Reshaping a nanobody against a cotton RNase H domain protein

A protein surface that mixes greasy side chains, charged groups and exposed backbone poses a chemical problem: a binder must cover the nonpolar parts while supplying partners for any polar groups it takes away from water. The surface here belonged to an RNase H type-1 domain-containing protein from Gossypium (cotton), possibly a single domain of it, and the binder was a nanobody of 122 residues. All structures and binding effects below were computed, not measured.

Target sequence: MSSKWLPPERAVVKINFDATFKQNLHQSCSSFVIRNDLGLVMGSGLILNSNVADAFSSEALACLQTLTFAKEMGLS

Starting nanobody: QVQLQESGGGLVQAGGSLRLSCAASGSTSSIIGMGWYRQAPGKEREFVATITRSGIAIYADSVKGRFTISRDNAKNTVYLQMNSLKPEDTAVYYCAVTLKRRGSNSLTPDYWGQGTQVTVSS

The predicted pose of the binder on its target:
Amino acid sequence: MSSKWLPPERAVVKINFDATFKQNLHQSCSSFVIRNDLGLVMGSGLILNSNVADAFSSEALACLQTLTFAKEMGLS
Amino acid sequence: QVQLQESGGGLVQAGGSLRLSCAASGSTSSIIGMGWYRQAPGKEREFVATITRSGIAIYADSVKGRFTISRDNAKNTVYLQMNSLKPEDTAVYYCAVTLKRRGSNSLTPDYWGQGTQVTVSS
Repeated sequence: MSSKWLPPERAVVKINFDATFKQNLHQSCSSFVIRNDLGLVMGSGLILNSNVADAFSSEALACLQTLTFAKEMGLS
Repeated sequence: QVQLQESGGGLVQAGGSLRLSCAASGSTSSIIGMGWYRQAPGKEREFVATITRSGIAIYADSVKGRFTISRDNAKNTVYLQMNSLKPEDTAVYYCAVTLKRRGSNSLTPDYWGQGTQVTVSS
């Protein structure tokens, strides 16, 4: 049987995010991991952010970026 | 409907580089994600990278650090810069797009290109 135009049927995803913050540089790194419904990592991303005031702001920014990604890709 | 045209594949020696391009045409205003998948002979198609309209990029672990995805929204074109290529990267590379849709928990692309062959010789 030949491979047919099968997108992965297991493309159902969960997204986890985290943030790290360097206070002396006012920088944070947002990271997020995309997993399928079997828990396998499908991919990951990193975003370096400048002009971040504090650790609370870094967490809020990572959350916003994750929600923006989900919205842009049509995820609920 | 959306048509996808890939280009830039070919034969390259290990350690070399290639840049793939994919231009989208047709009903492109609803495109929200553009990306790349690949399929080696006898293997399942696997995710490589995707990038959103705002530039958020996600990579498979096997290519992270070596491949860079980018897009030109004005040209509806996505690019994959592939550096430090290995024989294991040999595959047909498919451009794929995701259209705007109602809430979903799926990242399955809506349209696929015909694919472009990338062959990395040792």

Numbering runs sequentially along each chain rather than by an antibody scheme. Every replacement was made in the nanobody, mostly in its binding loops (CDR1, CDR2 and CDR3), and each design was built on and compared with the best so far, the incumbent. The first incumbent, the starting nanobody, had no reliably predicted position on the target.

Design 1. I58P+L107N altered CDR2 and CDR3, where neither Ile58 nor Leu107 had dependable contacts. The variant's predicted grip on the target was looser than before. It too lacked a reliable placement, so contacts offered no explanation.

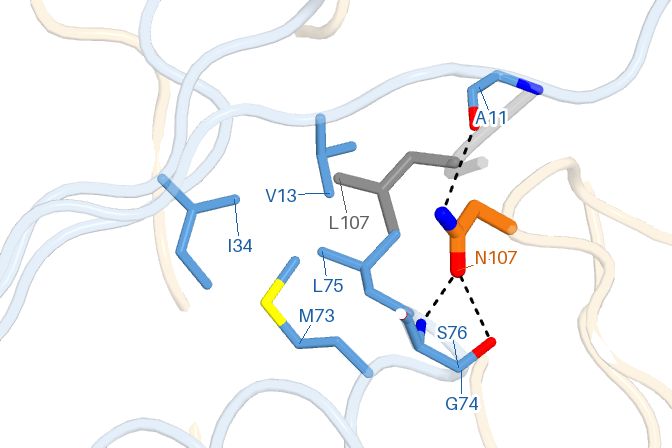
L107N near target Val13, Met73 and Leu75, with the old side chain gray, the new one orange and target residues blue. Dashes in these pictures mark polar contacts in a single prediction; the description keeps to bonds found in a majority of the models.

Design 2. S104W put a large aromatic group in CDR3 in place of Ser104, which had no established partner. It weakened predicted binding. The nanobody still found no definite position, leaving the cause unknown.

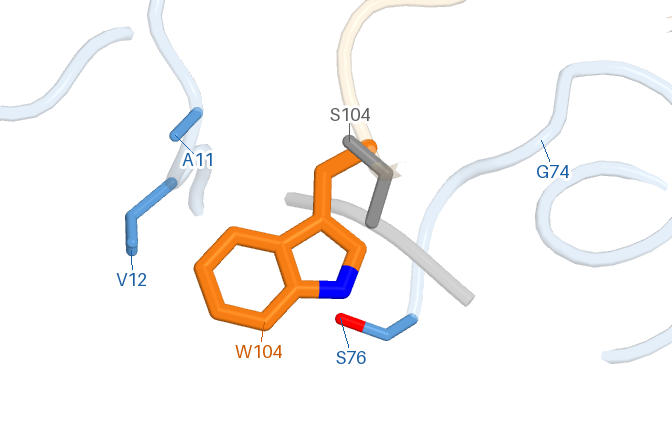
S104W near target Ala11, Val12 and Gly74.

Design 3. I58P+T108E replaced Ile58 in CDR2 and Thr108 in CDR3, both without assignable contacts. The pair was classed as affinity-enhancing in the model and became the incumbent. A credible complex now appeared, with Pro58 against target Phe32, Gly45 and Phe69, while Glu108 had no lasting contact. Proline's compact, nonpolar ring plausibly suited that aromatic patch, but neither replacement was tested alone.

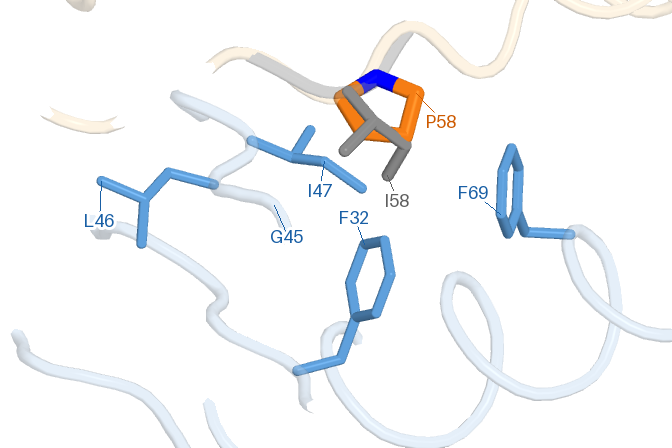
Overlay of I58P near target Phe32, Gly45 and Phe69.

Design 4. I32N+N105G changed Ile32 in CDR1, which rested on target Met73, and Asn105 in CDR3, which grazed target Val13, Met42 and Leu75. The modelled grip was far looser. The complex was no longer well defined, and either the lost nonpolar contact or a more flexible CDR3 could have been responsible.

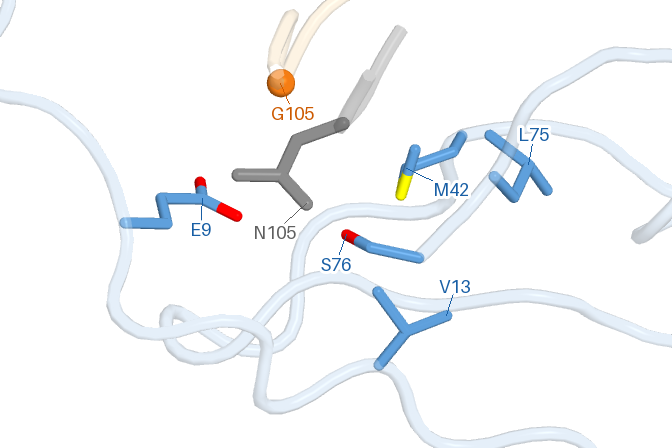
Overlay of N105G near target Val13, Met42 and Leu75.

Design 5. N105H exchanged the same lightly touching CDR3 asparagine for histidine. It greatly weakened predicted binding, and no trustworthy placement remained. The ring may have been too bulky, though such faint original contacts hardly explained so large an effect.

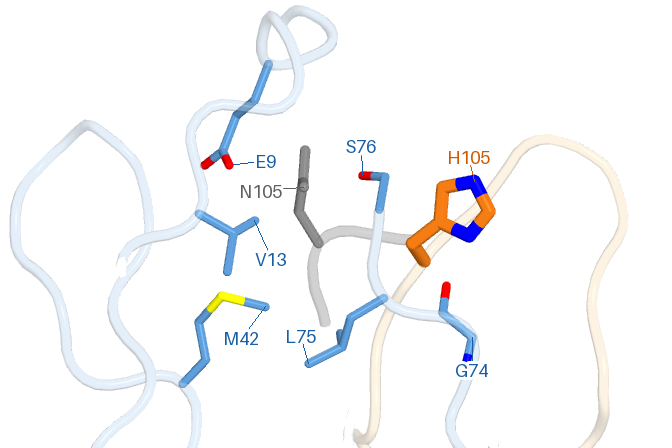
Overlay of N105H near target Val13, Met42 and Leu75.

Design 6. I56Y+T98F introduced aromatic rings at Ile56 in CDR2, which lay against target Thr68 and Phe69, and Thr98 in CDR3, which lay against target Met73. The prediction was strongly affinity-reducing, with no dependable complex. Both old residues already met the target's helix, so one or both rings may have lacked room.

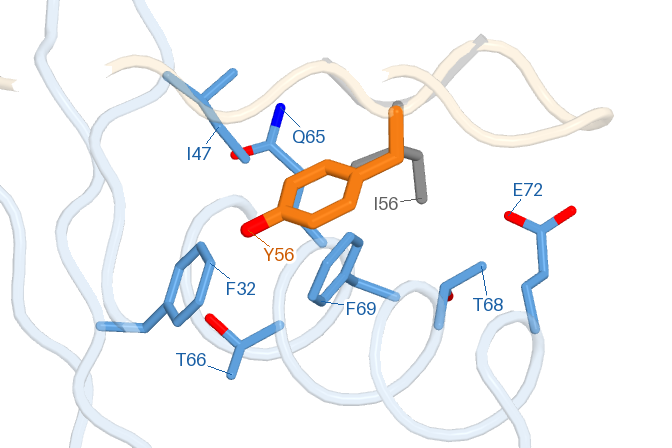
Overlay of I56Y near target Gln65, Thr68 and Phe69.

Design 7. L107M replaced a CDR3 leucine nestled among target Met42, Phe69, Met73 and Leu75. The predicted grip was much looser, and the nanobody's position became uncertain. Methionine is also nonpolar, so greasiness alone was apparently insufficient here.

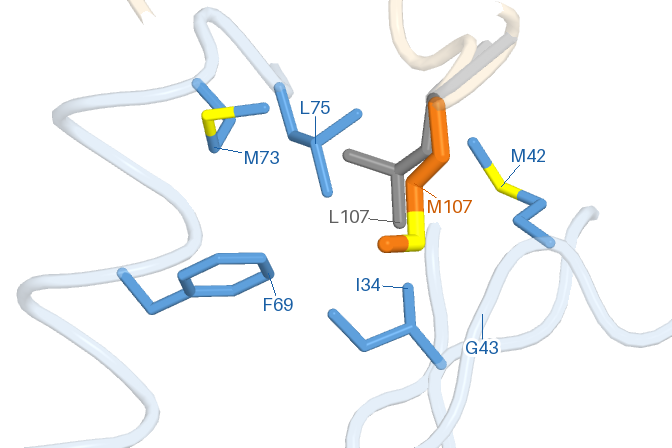
Overlay of L107M near target Met42, Phe69, Met73 and Leu75.

Design 8. G33K added a long, charged side chain to CDR1, where Gly33 only brushed target Met73. It sharply weakened computed binding and left no convincing complex. Lysine may have crowded the methionine or buried a charge without a partner.

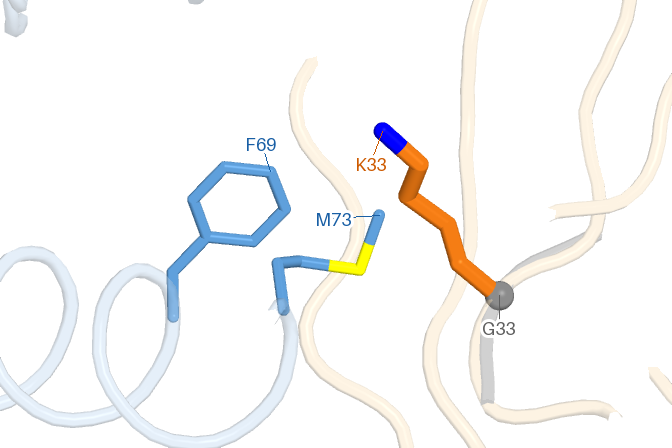
Overlay of G33K near target Phe69 and Met73.

Design 9. P58W enlarged the CDR2 residue that sat on target Phe32, Gly45 and Phe69. The model classed it as strongly affinity-reducing and could not place the variant reliably. A spot that accommodated proline was probably too confined for tryptophan.

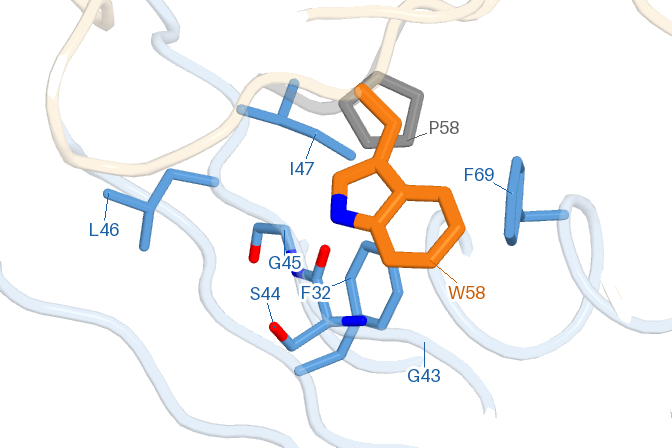
Overlay of P58W near target Phe32, Gly45 and Phe69.

Design 10. L107V shortened the CDR3 leucine that contacted target Met42, Phe69, Met73 and Leu75. The predicted grip was far looser, without a settled binding position. Together with L107M, this suggested that nonpolar side chains were not interchangeable at this spot.

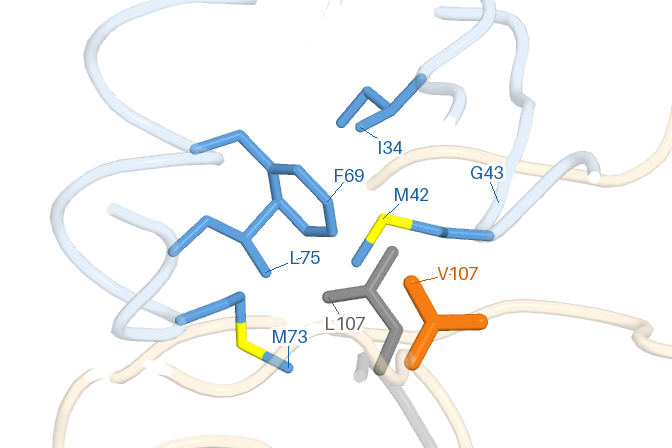
Overlay of L107V near target Met42, Phe69 and Leu75.

Design 11. I32L+S104N altered Ile32 in CDR1, which touched target Met73, and Ser104 in CDR3, whose backbone hydrogen-bonded to that of target Gly74. The pair greatly weakened predicted binding. No reliable complex remained to show which of these modest changes mattered.

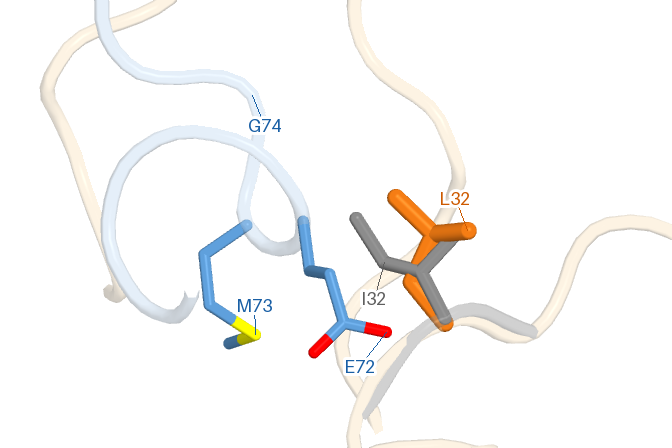
Overlay of I32L near target Glu72, Met73 and Gly74.

Design 12. G33S gave a small side chain to the CDR1 glycine that skimmed target Met73. It was predicted to be affinity-enhancing and was carried forward. Ser33 now pressed against Met73, and nanobody Asn105 reached target Ala11, although nanobody Thr52 lost contact with Met73 and Pro58 with target Gly45. Serine probably filled a gap too small for lysine.

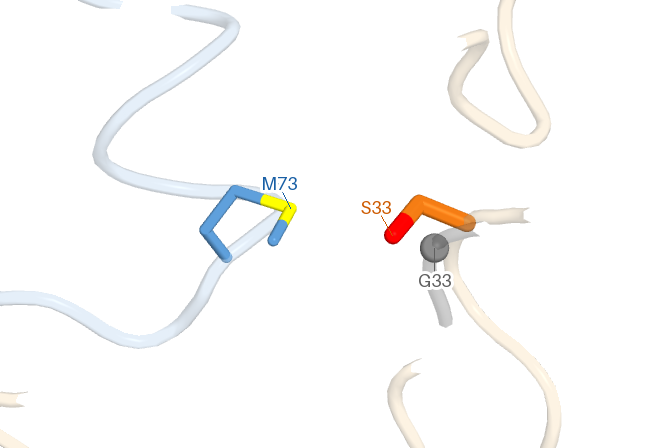
G33S beside target Met73.

Design 13. Y59G+S104G removed the side chains of Tyr59 in CDR2 and Ser104 in CDR3, which formed backbone-to-backbone hydrogen bonds with target Leu46 and Gly74, respectively. The modelled grip was tighter, making this the incumbent. Gly59 kept the Leu46 bond, whereas Gly104 gave up its bond and merely grazed target Glu9 and Arg10. Nanobody Pro58 regained target Gly45, Ser106 hydrogen-bonded to the backbone of target Met73, and Asn105 left target Ala11. Added flexibility may have let the loops settle, though this design could not apportion credit.

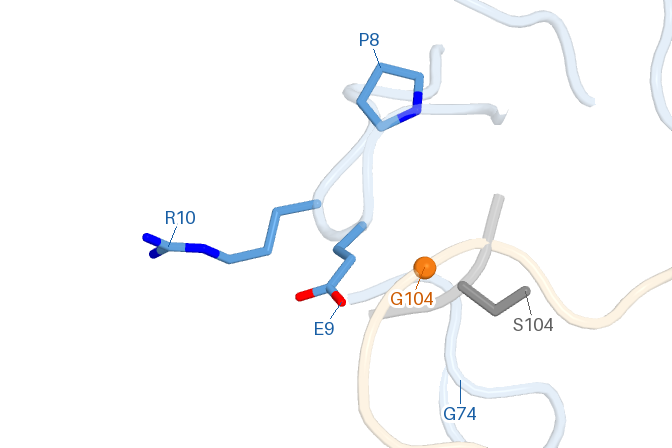
S104G near target Glu9, Arg10 and Gly74.

Design 14. G59Y restored the CDR2 tyrosine in place of the glycine bonded to target Leu46. It weakened predicted binding. The backbone bond survived, but nanobody Pro58, Asn105 and Ser106 lost their respective contacts with target Gly45, Met42 and Met73. This reversal showed that Gly59 helped in its own right, perhaps by letting CDR2 lie closer to the target strand.

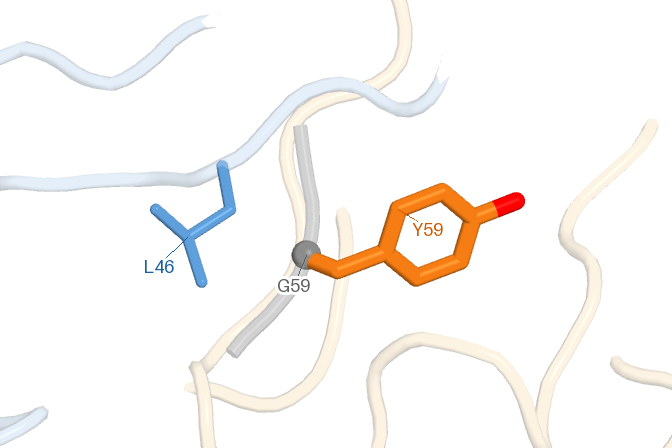
G59Y beside target Leu46.

Design 15. P58R put arginine where the CDR2 proline met target Phe32, Gly45 and Phe69. The computed effect was strongly affinity-reducing, and the placement became unreliable. Like tryptophan, arginine was much larger and lacked proline's backbone constraint, either of which could explain the loss.

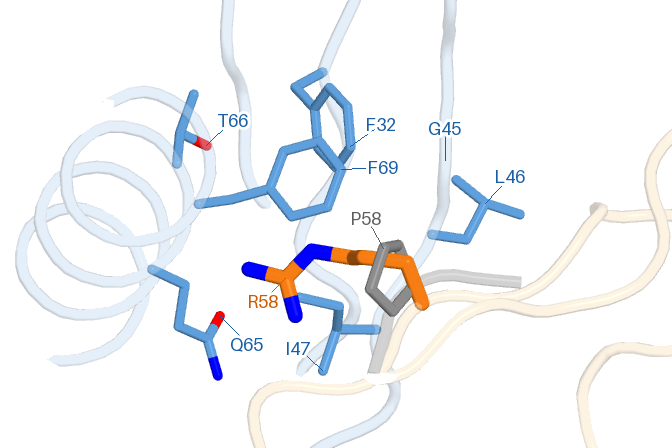
Overlay of P58R near target Phe32, Gly45 and Phe69.

Design 16. I32A trimmed the CDR1 isoleucine resting on target Met73. The predicted grip was tighter, and the variant took over as incumbent. Ala32 still touched Met73, but the nanobody shifted: its Lys100 and Arg101 met target Gly74, and the Arg101 backbone hydrogen-bonded to that of Met73. In exchange, nanobody Thr50 left target Phe69, Asn105 left target Met42, and Ser106 lost its bond to Met73. The smaller side chain seemingly allowed CDR3 to reseat at the end of the helix.

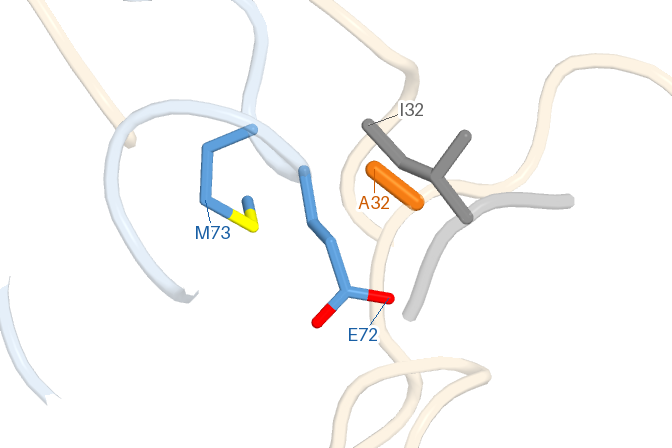
I32A near target Glu72 and Met73.

Design 17. L107N made a polar residue of the CDR3 leucine, which by then contacted target Phe69, Met73 and Leu75. It improved predicted binding and was kept. Asn107 lay against target Leu40 and Met42 and hydrogen-bonded to the backbone of target Val41. Nanobody Arg101 gained packing against Met73, while the backbones of nanobody Gly103 and Asn105 lost bonds to target Gly74 and Asn36, respectively. Asparagine's amide offered a bond that the side chains of leucine, methionine and valine could not. The same replacement was part of the lower-ranked design 1, so its value probably depended on the surrounding residues and the shifted position.

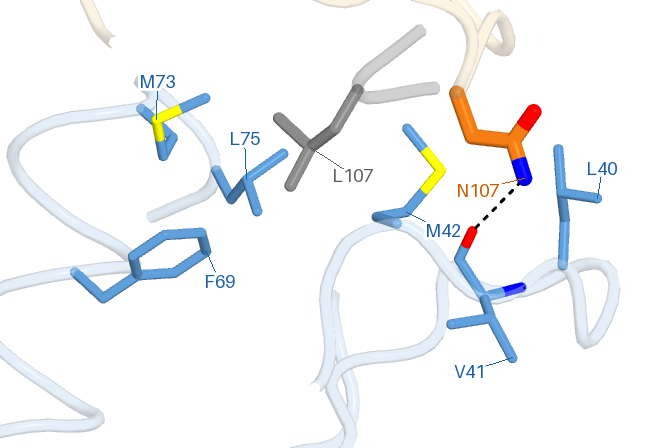
L107N near target Leu40, Val41 and Met42.

Design 18. A32N placed an amide on the CDR1 residue touching target Met73. The model rated it affinity-reducing. Asn32 hydrogen-bonded to the backbone of target Glu72, but nanobody Lys100 lost target Gly74, and Arg101 lost both its backbone bond to Met73 and its contact with target Leu75. The new bond apparently did not repay the disturbance to CDR3.

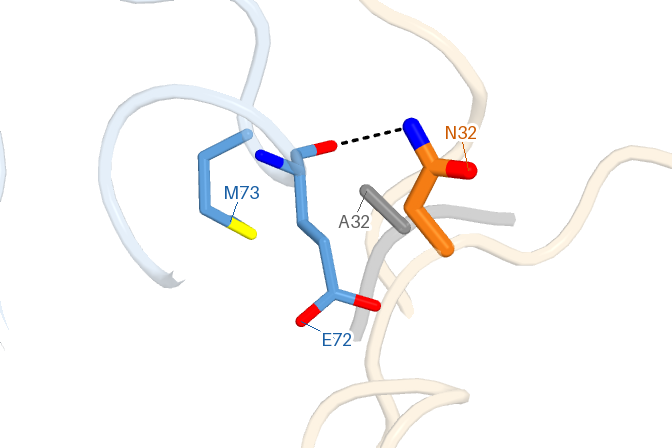
A32N near target Glu72 and Met73.

Design 19. S54P+R101S replaced Ser54 in CDR2, which hydrogen-bonded to target Glu72 through both backbone and side chain, and Arg101 in CDR3, which bonded to the backbone of target Met73 and covered Met73, Gly74 and Leu75. The predicted grip was far looser, with no credible complex. Proline lacks serine's hydroxyl and backbone NH, and serine lacks arginine's reach, so either change could have done the damage.

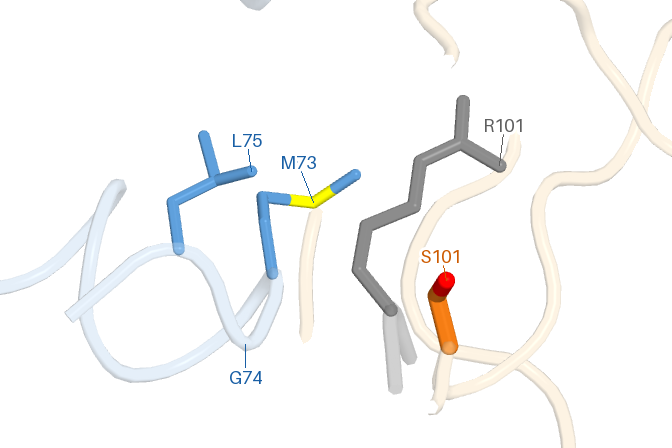
Overlay of R101S near target Met73, Gly74 and Leu75.

Design 17 was the overall best, carrying I32A+G33S+I58P+Y59G+S104G+L107N+T108E. Its interface was confidently modelled, and its predicted binding was far better than that of the starting nanobody.

Final nanobody: QVQLQESGGGLVQAGGSLRLSCAASGSTSSIASMGWYRQAPGKEREFVATITRSGIAPGADSVKGRFTISRDNAKNTVYLQMNSLKPEDTAVYYCAVTLKRRGGNSNEPDYWGQGTQVTVSS

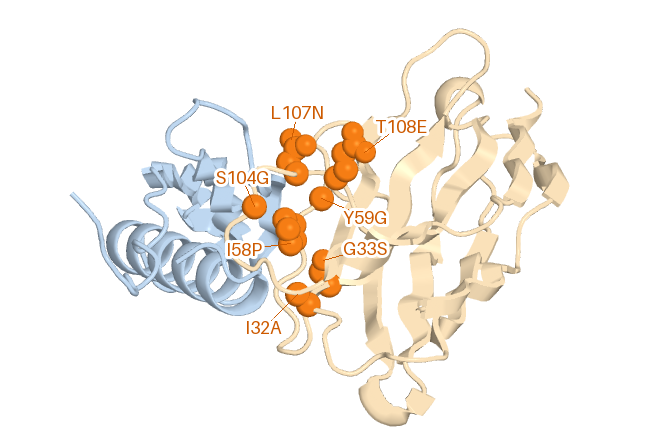
The final complex, with the target pale blue, the nanobody pale orange and side chains that differ from the start as orange spheres.

What this target wanted, according to the predictions, was a close fit along its helix from Gln65 to Met73 and against the neighboring strands. Target Met73 was the hub, surrounded by nanobody Ala32, Ser33, Thr98 and Arg101, and small side chains were favored at 32 and 33. In CDR2, the hydroxyls of Thr52 and Ser54 suited target Glu72, aliphatic Ile56 lay along the helix, compact Pro58 met target Phe32 and Phe69, and glycine was preferred to tyrosine at 59, where the backbone paired with target Leu46. Framework residues Asp61 and Lys64 extended the contact to target Leu46 and Leu48. In CDR3, long Lys100 and Arg101 covered the end of the helix, while the amides of Asn105 and Asn107 bonded to target Asn36 and Val41, the latter favored in the shifted complex. The individual worth of Gly104 and Glu108 remained unresolved.

The predictions argued against lysine at nanobody position 33, large residues at 58, histidine at 105, methionine or valine at 107, and asparagine at 32. They also disfavored aromatic rings at 56 and 98, and the loss of Ser54 and Arg101, though those changes were tested only in pairs. Overall, they favored small residues that let the loops approach closely, and new hydrogen bonds whose benefit outweighed the contacts they displaced.